Target, the transcriptional antiterminator Rof from a Gammaproteobacteria bacterium: MTDYVPIDCDQHSVLELLAMRRVPVTLEGVDEQGEACRLQGVVCDVVTRDGGEYLVLACADRRISTRLDRISVLLGGHDDVLWRQKNGNHD

Starting design, an 87-residue minibinder: KSDLQMLIERQVSKIENGEPISPSRIAESIHLLAAMAIQPSPTKGEMSAMKRLIKALKKVSGMSEDELIAQIEKRIAEKRAAEEAAQ

Here is the predicted structure of the unmutated complex.
């Protein structure tokens, strides 16, 4: 059992499309320790495991999974915002 | 092939490949089925994809077809109500 709360379905669909189209992104969010993280790679998949959902990025020669609720924003080329977390507070 | 058909087929593939089925995967699947049901004049491929997803969901979720249809209709009603409020 995990503390993962599913994200909004419209936002989930956007992530699935990015994966199907193998879109290069810059991911900003937090890691498991709560520290700010930034990753640059190609969106490869959205997977369900261990009671959570993860965005899989291909970064150089390795794949890095980030749980969807920990992602704040996905940026495309020229820093275009492709996806932004809806579950944030009014902060 | 439309984005919606591709998204539905992706859900079917995930279920058929044995990915663990979470409540969020079920909710996403119902969201897609509702979006497809609102479309005018779906193609034969789109109808086939919808039927495959419904069958796959019944098999892995334990929901009856009547329960699935009820949830799809509820989501359709919510989408239509939101559209009316935006006018």
């Amino acid at each position: 059992m995990t503390d993962y709360v599913p994200i909004d379905c419209d936002q989930h669909s956007v992530l699935e499309l990015l994966a199907m189209r193998r879109v290069p992104v810059t991911l900003e969010g937090v890691d498991e320790q709560g520290e700010a993280c930034r990753l640059q790679g190609v969106v490869c998949d959205v997977v369900t495991r261990d009671g959570g959902e993860y965005l899989v990025l291909a970064c150089a020669d390795r794949r890095i999974s980030t749980r969807l609720d920990r992602i704040s924003v996905l940026l495309g080329g020229h820093d275009d915002v492709l996806w932004r977390q809806k579950n944030g507070n009014h902060d | 092939k439309s984005d919606l058909q591709m998204l539905i087929e992706r859900q079917v593939s995930k279920i058929e490949n044995g990915e663990p089925i979470s409540p969020s995967r079920i909710a996403e699947s119902i969201h897609l089925l509702a979006a497809m049901a609102i479309q005018p004049s779906p193609t034969k491929g789109e109808m086939s994809a919808m039927k495959r997803l419904i069958k796959a969901l019944k098999k892995v979720s334990g929901m009856s077809e009547d329960e699935l249809i009820a949830q799809i209709e509820k989501r359709i009603a919510e989408k239509r109500a939101a559209e009316e409020a935006a006018q």

The site on Rof comprised a helical face running from Cys9 to Arg21, strand residues Asp45 to Thr48, Gly52 and Glu53, and nearby loops. The binder met it with its first two helices and the loop between them. All structures were generated by a model, and all effects on binding were predictions from scoring those interfaces, not measurements.

The first variant had methionine in place of Leu7 and lysine in place of Ser24. In helix 1, Leu7 had rested against the target's Glu16, Leu17 and Met20; in helix 2, Ser24 had touched its Pro6 and hydrogen-bonded to its Glu53. By the score, the pair was far inferior to the start. No reliable pose emerged, leaving the cause unexplained.

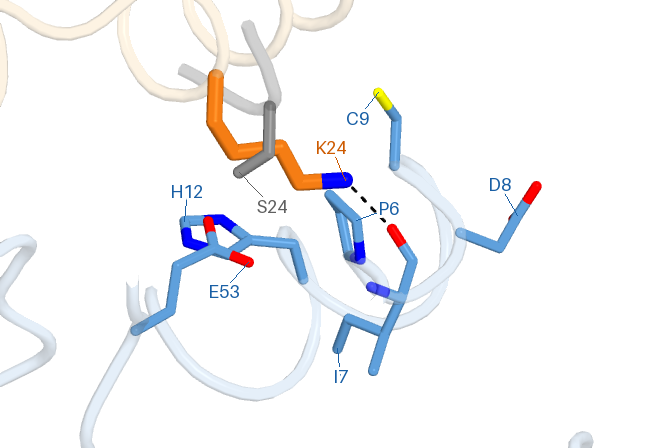
Lysine in place of Ser24 near the target's Pro6 and Glu53, with the old side chain gray, the new one orange and target residues blue. Dashes in these pictures mark polar contacts in a single prediction; the text goes by what most predictions agree on, which may be fewer bonds.

Next came tyrosine in place of Arg10 and methionine in place of Lys14, both in helix 1. Arg10 had lain against the target's Met20 and formed salt bridges with Glu16 and Asp45, while Lys14 had bonded to Asp45 and the Val46 backbone. This variant scored far inferior and could not be placed with confidence. Removing positive charges that faced acidic residues was a plausible cause.

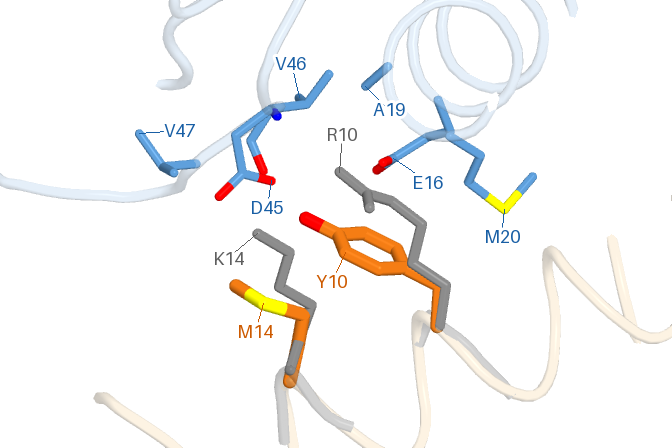
Tyrosine in place of Arg10 and methionine in place of Lys14, laid onto the earlier pose by the target's Glu16, Met20 and Asp45.

Histidine in place of Lys14 was combined with glutamine in place of Glu19. Lys14 had paired with the target's Asp45, and Glu19, in the connecting loop, had touched its Val47 and Thr48, hydrogen-bonding to the latter's backbone. The result was inferior by the score, with an uncertain pose. Histidine, shorter and mostly uncharged, may have been a poor stand-in for lysine.

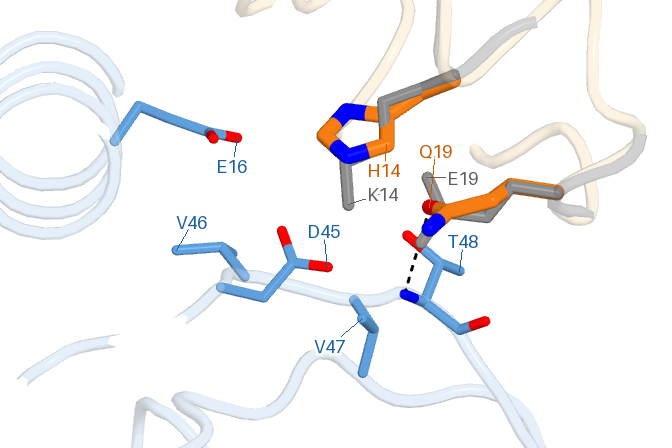
Histidine in place of Lys14 and glutamine in place of Glu19, near the target's Asp45, Val47 and Thr48.

Another variant carried alanine in place of Leu7 and asparagine in place of Arg10, where both old residues had covered the target's Glu16 and Met20. It proved far inferior by the score. No dependable pose was found, though the shorter side chains probably sacrificed both nonpolar packing and charge pairing.

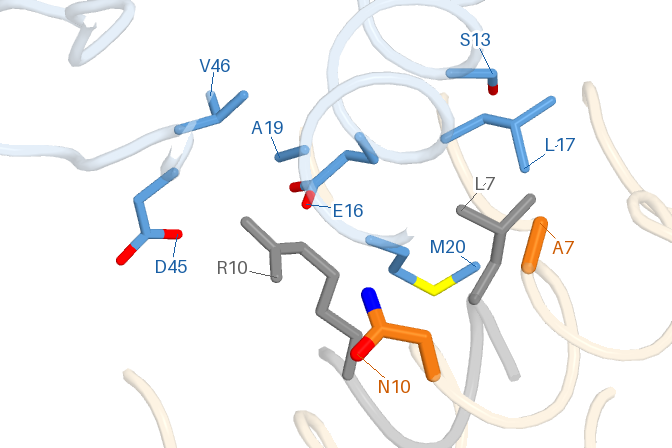
Alanine in place of Leu7 and asparagine in place of Arg10, by the target's Glu16, Leu17, Met20 and Asp45.

Glutamate in place of Ser24 came with leucine in place of Lys79. The serine had contacted the target's Pro6 and Glu53; the lysine, in helix 4, had no lasting contact. Superior by the score, this became the working design. Glu24 kept only the Pro6 contact. The binder's Arg10 and Arg25 gained hydrogen bonds to the target's backbone, Arg25 lost its bridge to Glu16, and Lys14 switched from Asp45 to Glu16. These mixed changes did not clearly explain the gain or assign it to either mutation.

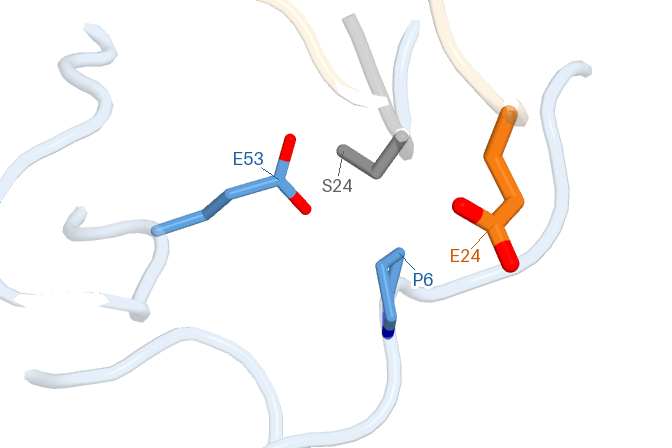
Glutamate in place of Ser24, with the target's Pro6 and Glu53.

Phenylalanine in place of Asp3 was then tried with valine in place of Glu28. In helix 1, Asp3 had touched the target's Leu17 and paired with its Arg21; in helix 2, Glu28 had met its Cys9 and hydrogen-bonded to His12 and Ser13. The score put this far below the working design, and the pose was unresolved. Neither new side chain could have supplied those polar bonds, which may have mattered.

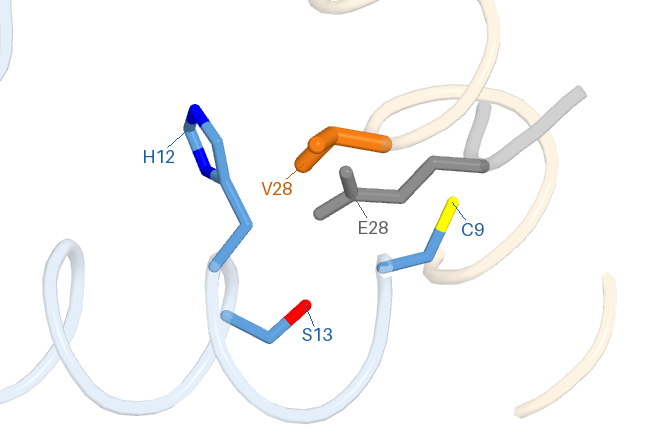
Valine in place of Glu28, near the target's Cys9, His12 and Ser13.

Histidine in place of Glu28 altered the same contacts with the target's Cys9, His12 and Ser13. The score was essentially unchanged, and the mutation was not kept. His28 preserved the packing and the hydrogen bond to Ser13, though not the one to His12, suggesting that this position did not need a negative charge.

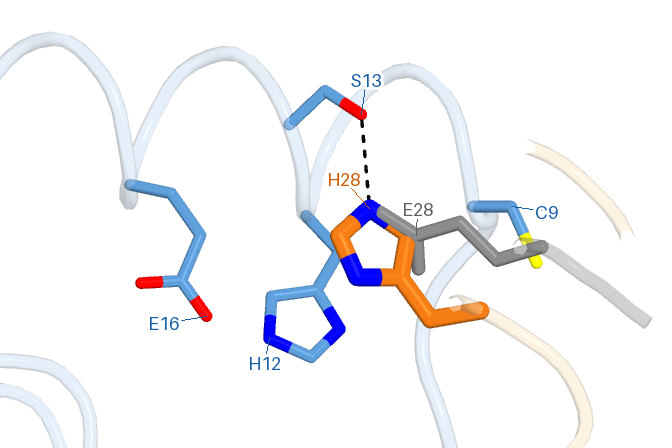
Histidine in place of Glu28, with the target's Cys9, His12, Ser13 and Glu16.

The following variant had leucine in place of Met6 and tyrosine in place of Leu7. Met6 had leaned on the target's Met20, and Leu7 on its Ser13, Leu17 and Met20. It scored about level with the working design, which stayed. Leu6 only grazed Met20, Tyr7 met Ser13, Glu16 and Met20, and the binder's Gln11 gained a hydrogen bond to Glu16. The patch apparently had room for a ring, although gains and losses may have cancelled.

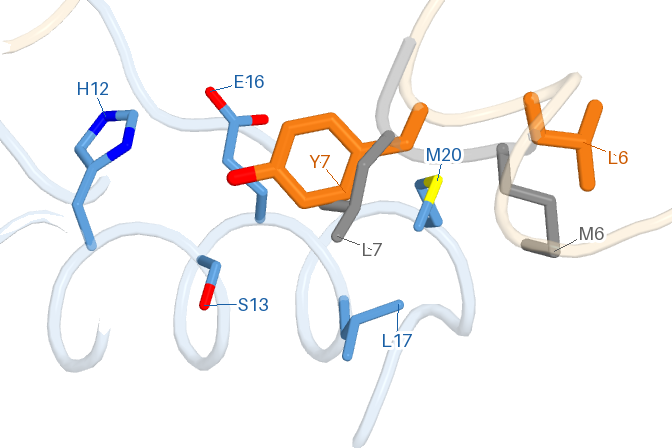
Leucine in place of Met6 and tyrosine in place of Leu7, by the target's Ser13, Glu16, Leu17 and Met20.

Asparagine in place of Glu19 was paired with valine in place of Glu28. These glutamates had hydrogen-bonded, respectively, to the target's Thr48 backbone and to its His12 and Ser13. The outcome was far inferior by the score, with no trustworthy pose. Suspicion fell on valine, which is short and poorly suited to helices, but it was never tested alone.

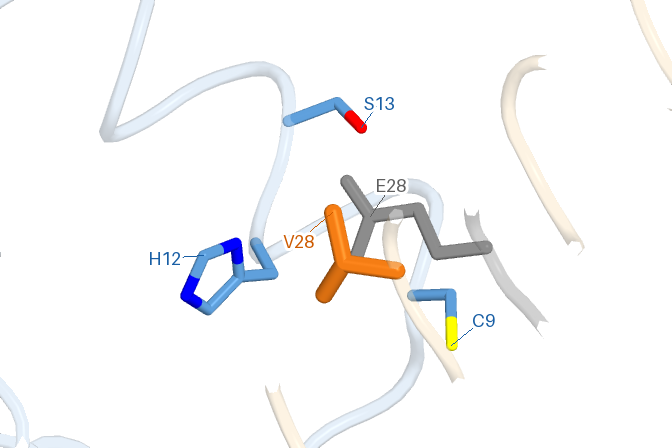
Valine in place of Glu28, facing the target's Cys9, His12 and Ser13.

Asparagine in place of Arg10 was then made by itself. The arginine had bridged to the target's Glu16 and Asp45, touched Met20 and bonded to the Val46 backbone. This single mutation was far inferior by the score. Asn10 still touched Met20 and hydrogen-bonded to Glu16, but the salt bridges and backbone bond were gone. The position evidently relied on arginine's reach and charge.

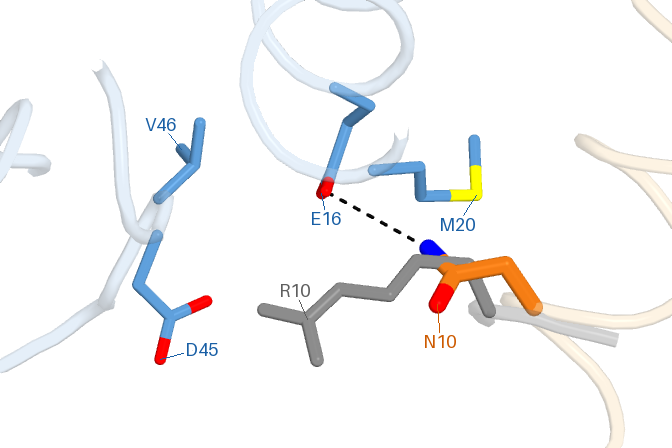
Asparagine in place of Arg10, with the target's Glu16, Met20, Asp45 and Val46.

Glutamate in place of Asp3 accompanied tyrosine in place of Glu19. Asp3 had met the target's Leu17 and Arg21, and Glu19 its Thr48 backbone. The variant came out far inferior by the score. It had no settled pose, so the contacts offered no explanation, even though position 3 had kept its charge.

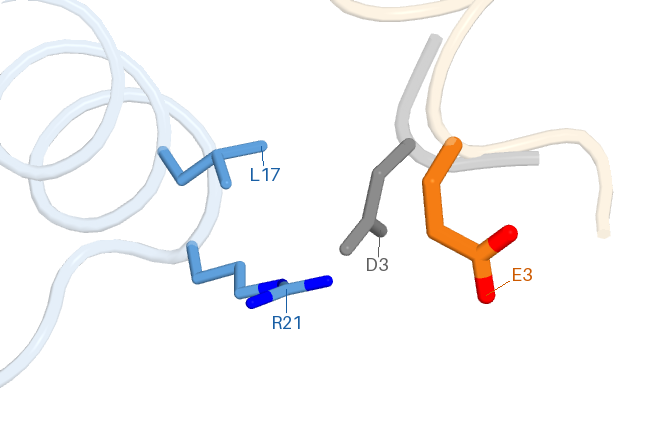
Glutamate in place of Asp3, laid onto the earlier pose beside the target's Leu17 and Arg21.

Tyrosine in place of Glu28 was another lone mutation at the residue touching the target's Cys9, His12 and Ser13. The score judged it superior, and it was carried into the working design. Tyr28 lay across Cys9, His12, Ser13 and Glu16 and kept a hydrogen bond to Ser13. The pose shifted, returning the binder's Lys14 to Asp45 but also bringing its Glu19 near that like charge. Broader coverage of the target helix by the ring was the likely benefit.

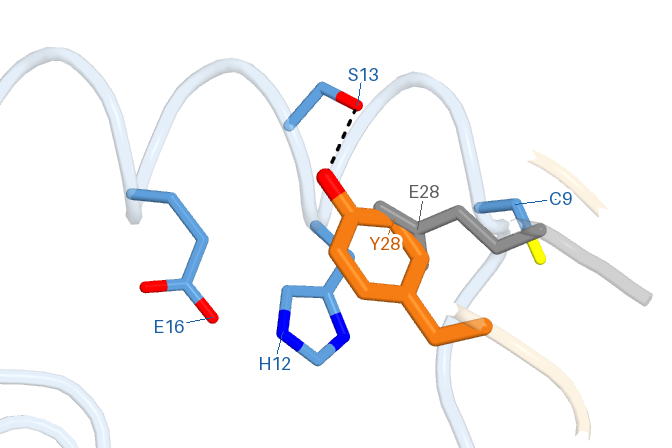
Tyrosine in place of Glu28, with the target's Cys9, His12, Ser13 and Glu16.

Leucine in place of Glu19 was next combined with glutamate in place of Tyr28. Glu19 had sat close to the target's Asp45, and Tyr28 had spanned its helix from Cys9 to Glu16. By the score, this was far inferior. The pose moved again, with Leu19 touching Thr48 and Glu28 resuming its former contacts. Losing the ring probably accounted for part of the drop, and the leucine may have added to it.

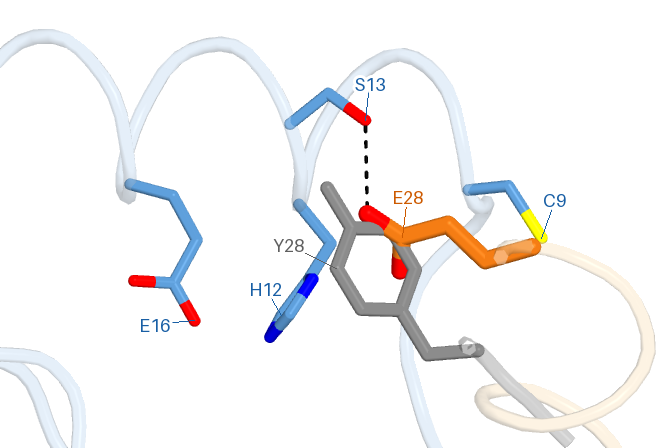
Glutamate in place of Tyr28, by the target's Cys9, His12, Ser13 and Glu16.

Glutamine in place of Arg10 and arginine in place of Tyr28 replaced the residue bridging the target's Glu16 and Asp45 and the ring covering its helix. Their score was far inferior to the working design's. Gln10 touched only Met20, while Arg28 met Cys9 and His12 and formed a salt bridge with Glu53. That new pairing seemingly could not offset the lost bridges and reduced packing.

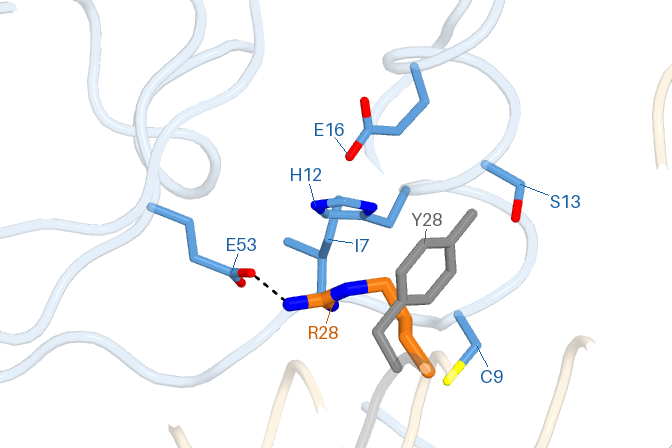
Arginine in place of Tyr28, with the target's Cys9, His12, Ser13, Glu16 and Glu53.

Isoleucine in place of Glu24 was introduced with isoleucine in place of Pro42. Glu24 had come to lie against the target's Glu53, and Pro42, in a loop, had no persistent contact. This variant was superior by the score and became the working design. Ile24 nestled among the target's Tyr4, Pro6, Gly51, Gly52 and Glu53, whereas Ile42 stayed out of the interface. Exchanging an acid beside an acid for nonpolar packing offered a likely explanation, though the mutations were not separated.

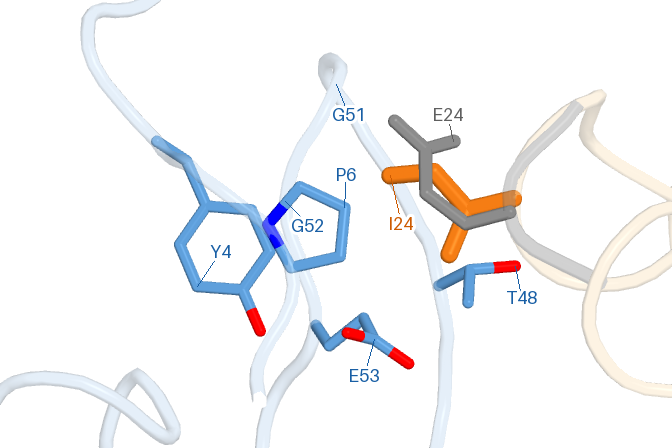
Isoleucine in place of Glu24, among the target's Tyr4, Pro6, Gly51, Gly52 and Glu53.

Aspartate in place of Glu19 shortened the side chain lying near the target's Asp45. The score hardly moved, and the working design was retained. Asp19 had no stable target contact, and the binder's Tyr28 lost touch with Glu16. Any relief of repulsion was apparently small or offset.

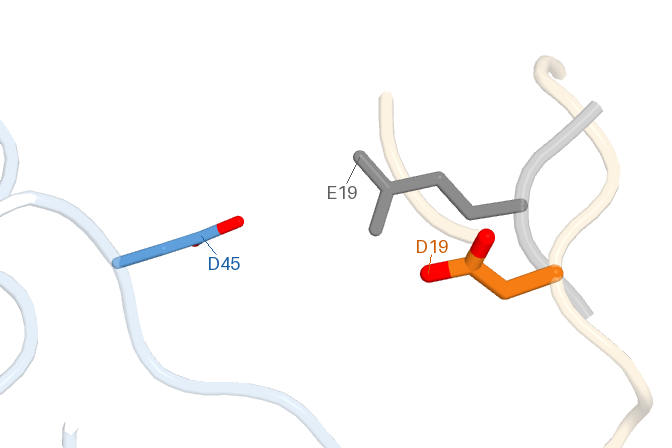
Aspartate in place of Glu19, with the target's Asp45.

The best design overall had isoleucine in place of Ser24, tyrosine in place of Glu28, isoleucine in place of Pro42 and leucine in place of Lys79. It was far superior to the start by the score, and its interface was predicted with confidence.

Final design: KSDLQMLIERQVSKIENGEPISPIRIAYSIHLLAAMAIQPSITKGEMSAMKRLIKALKKVSGMSEDELIAQIEKRIAELRAAEEAAQ

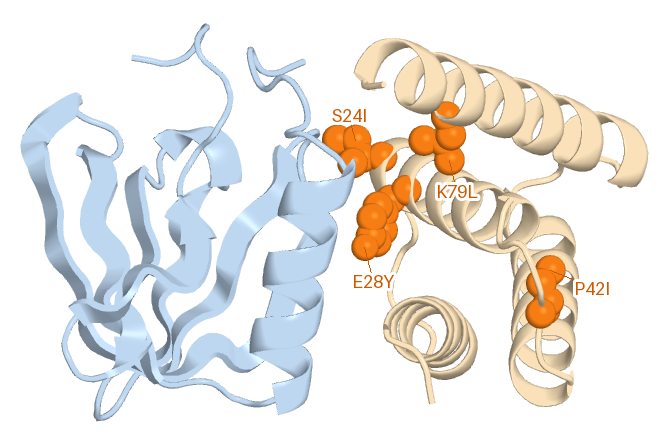
The final complex, with the target pale blue, the binder pale orange and side chains that differ from the start as orange spheres.

The predictions favored positive charge facing Rof's Glu16 and Asp45, most clearly from the binder's Arg10, supported by Lys14 and Arg25. They also favored tyrosine at position 28, covering the target helix while hydrogen-bonding to Ser13, and, on less direct evidence, a nonpolar side chain at 24 against the target's Tyr4 and Pro6. Sizeable hydrophobic residues at 6 and 7 covered the target's Met20 region, and the binder's Asp3 paired with Arg21. The clearest thing to avoid was a short, neutral residue at 10. Valine at 28, replacements for Asp3 or Lys14, and uncharged residues at 19 also appeared only in inferior variants, but always beside another mutation, so those cautions remained tentative.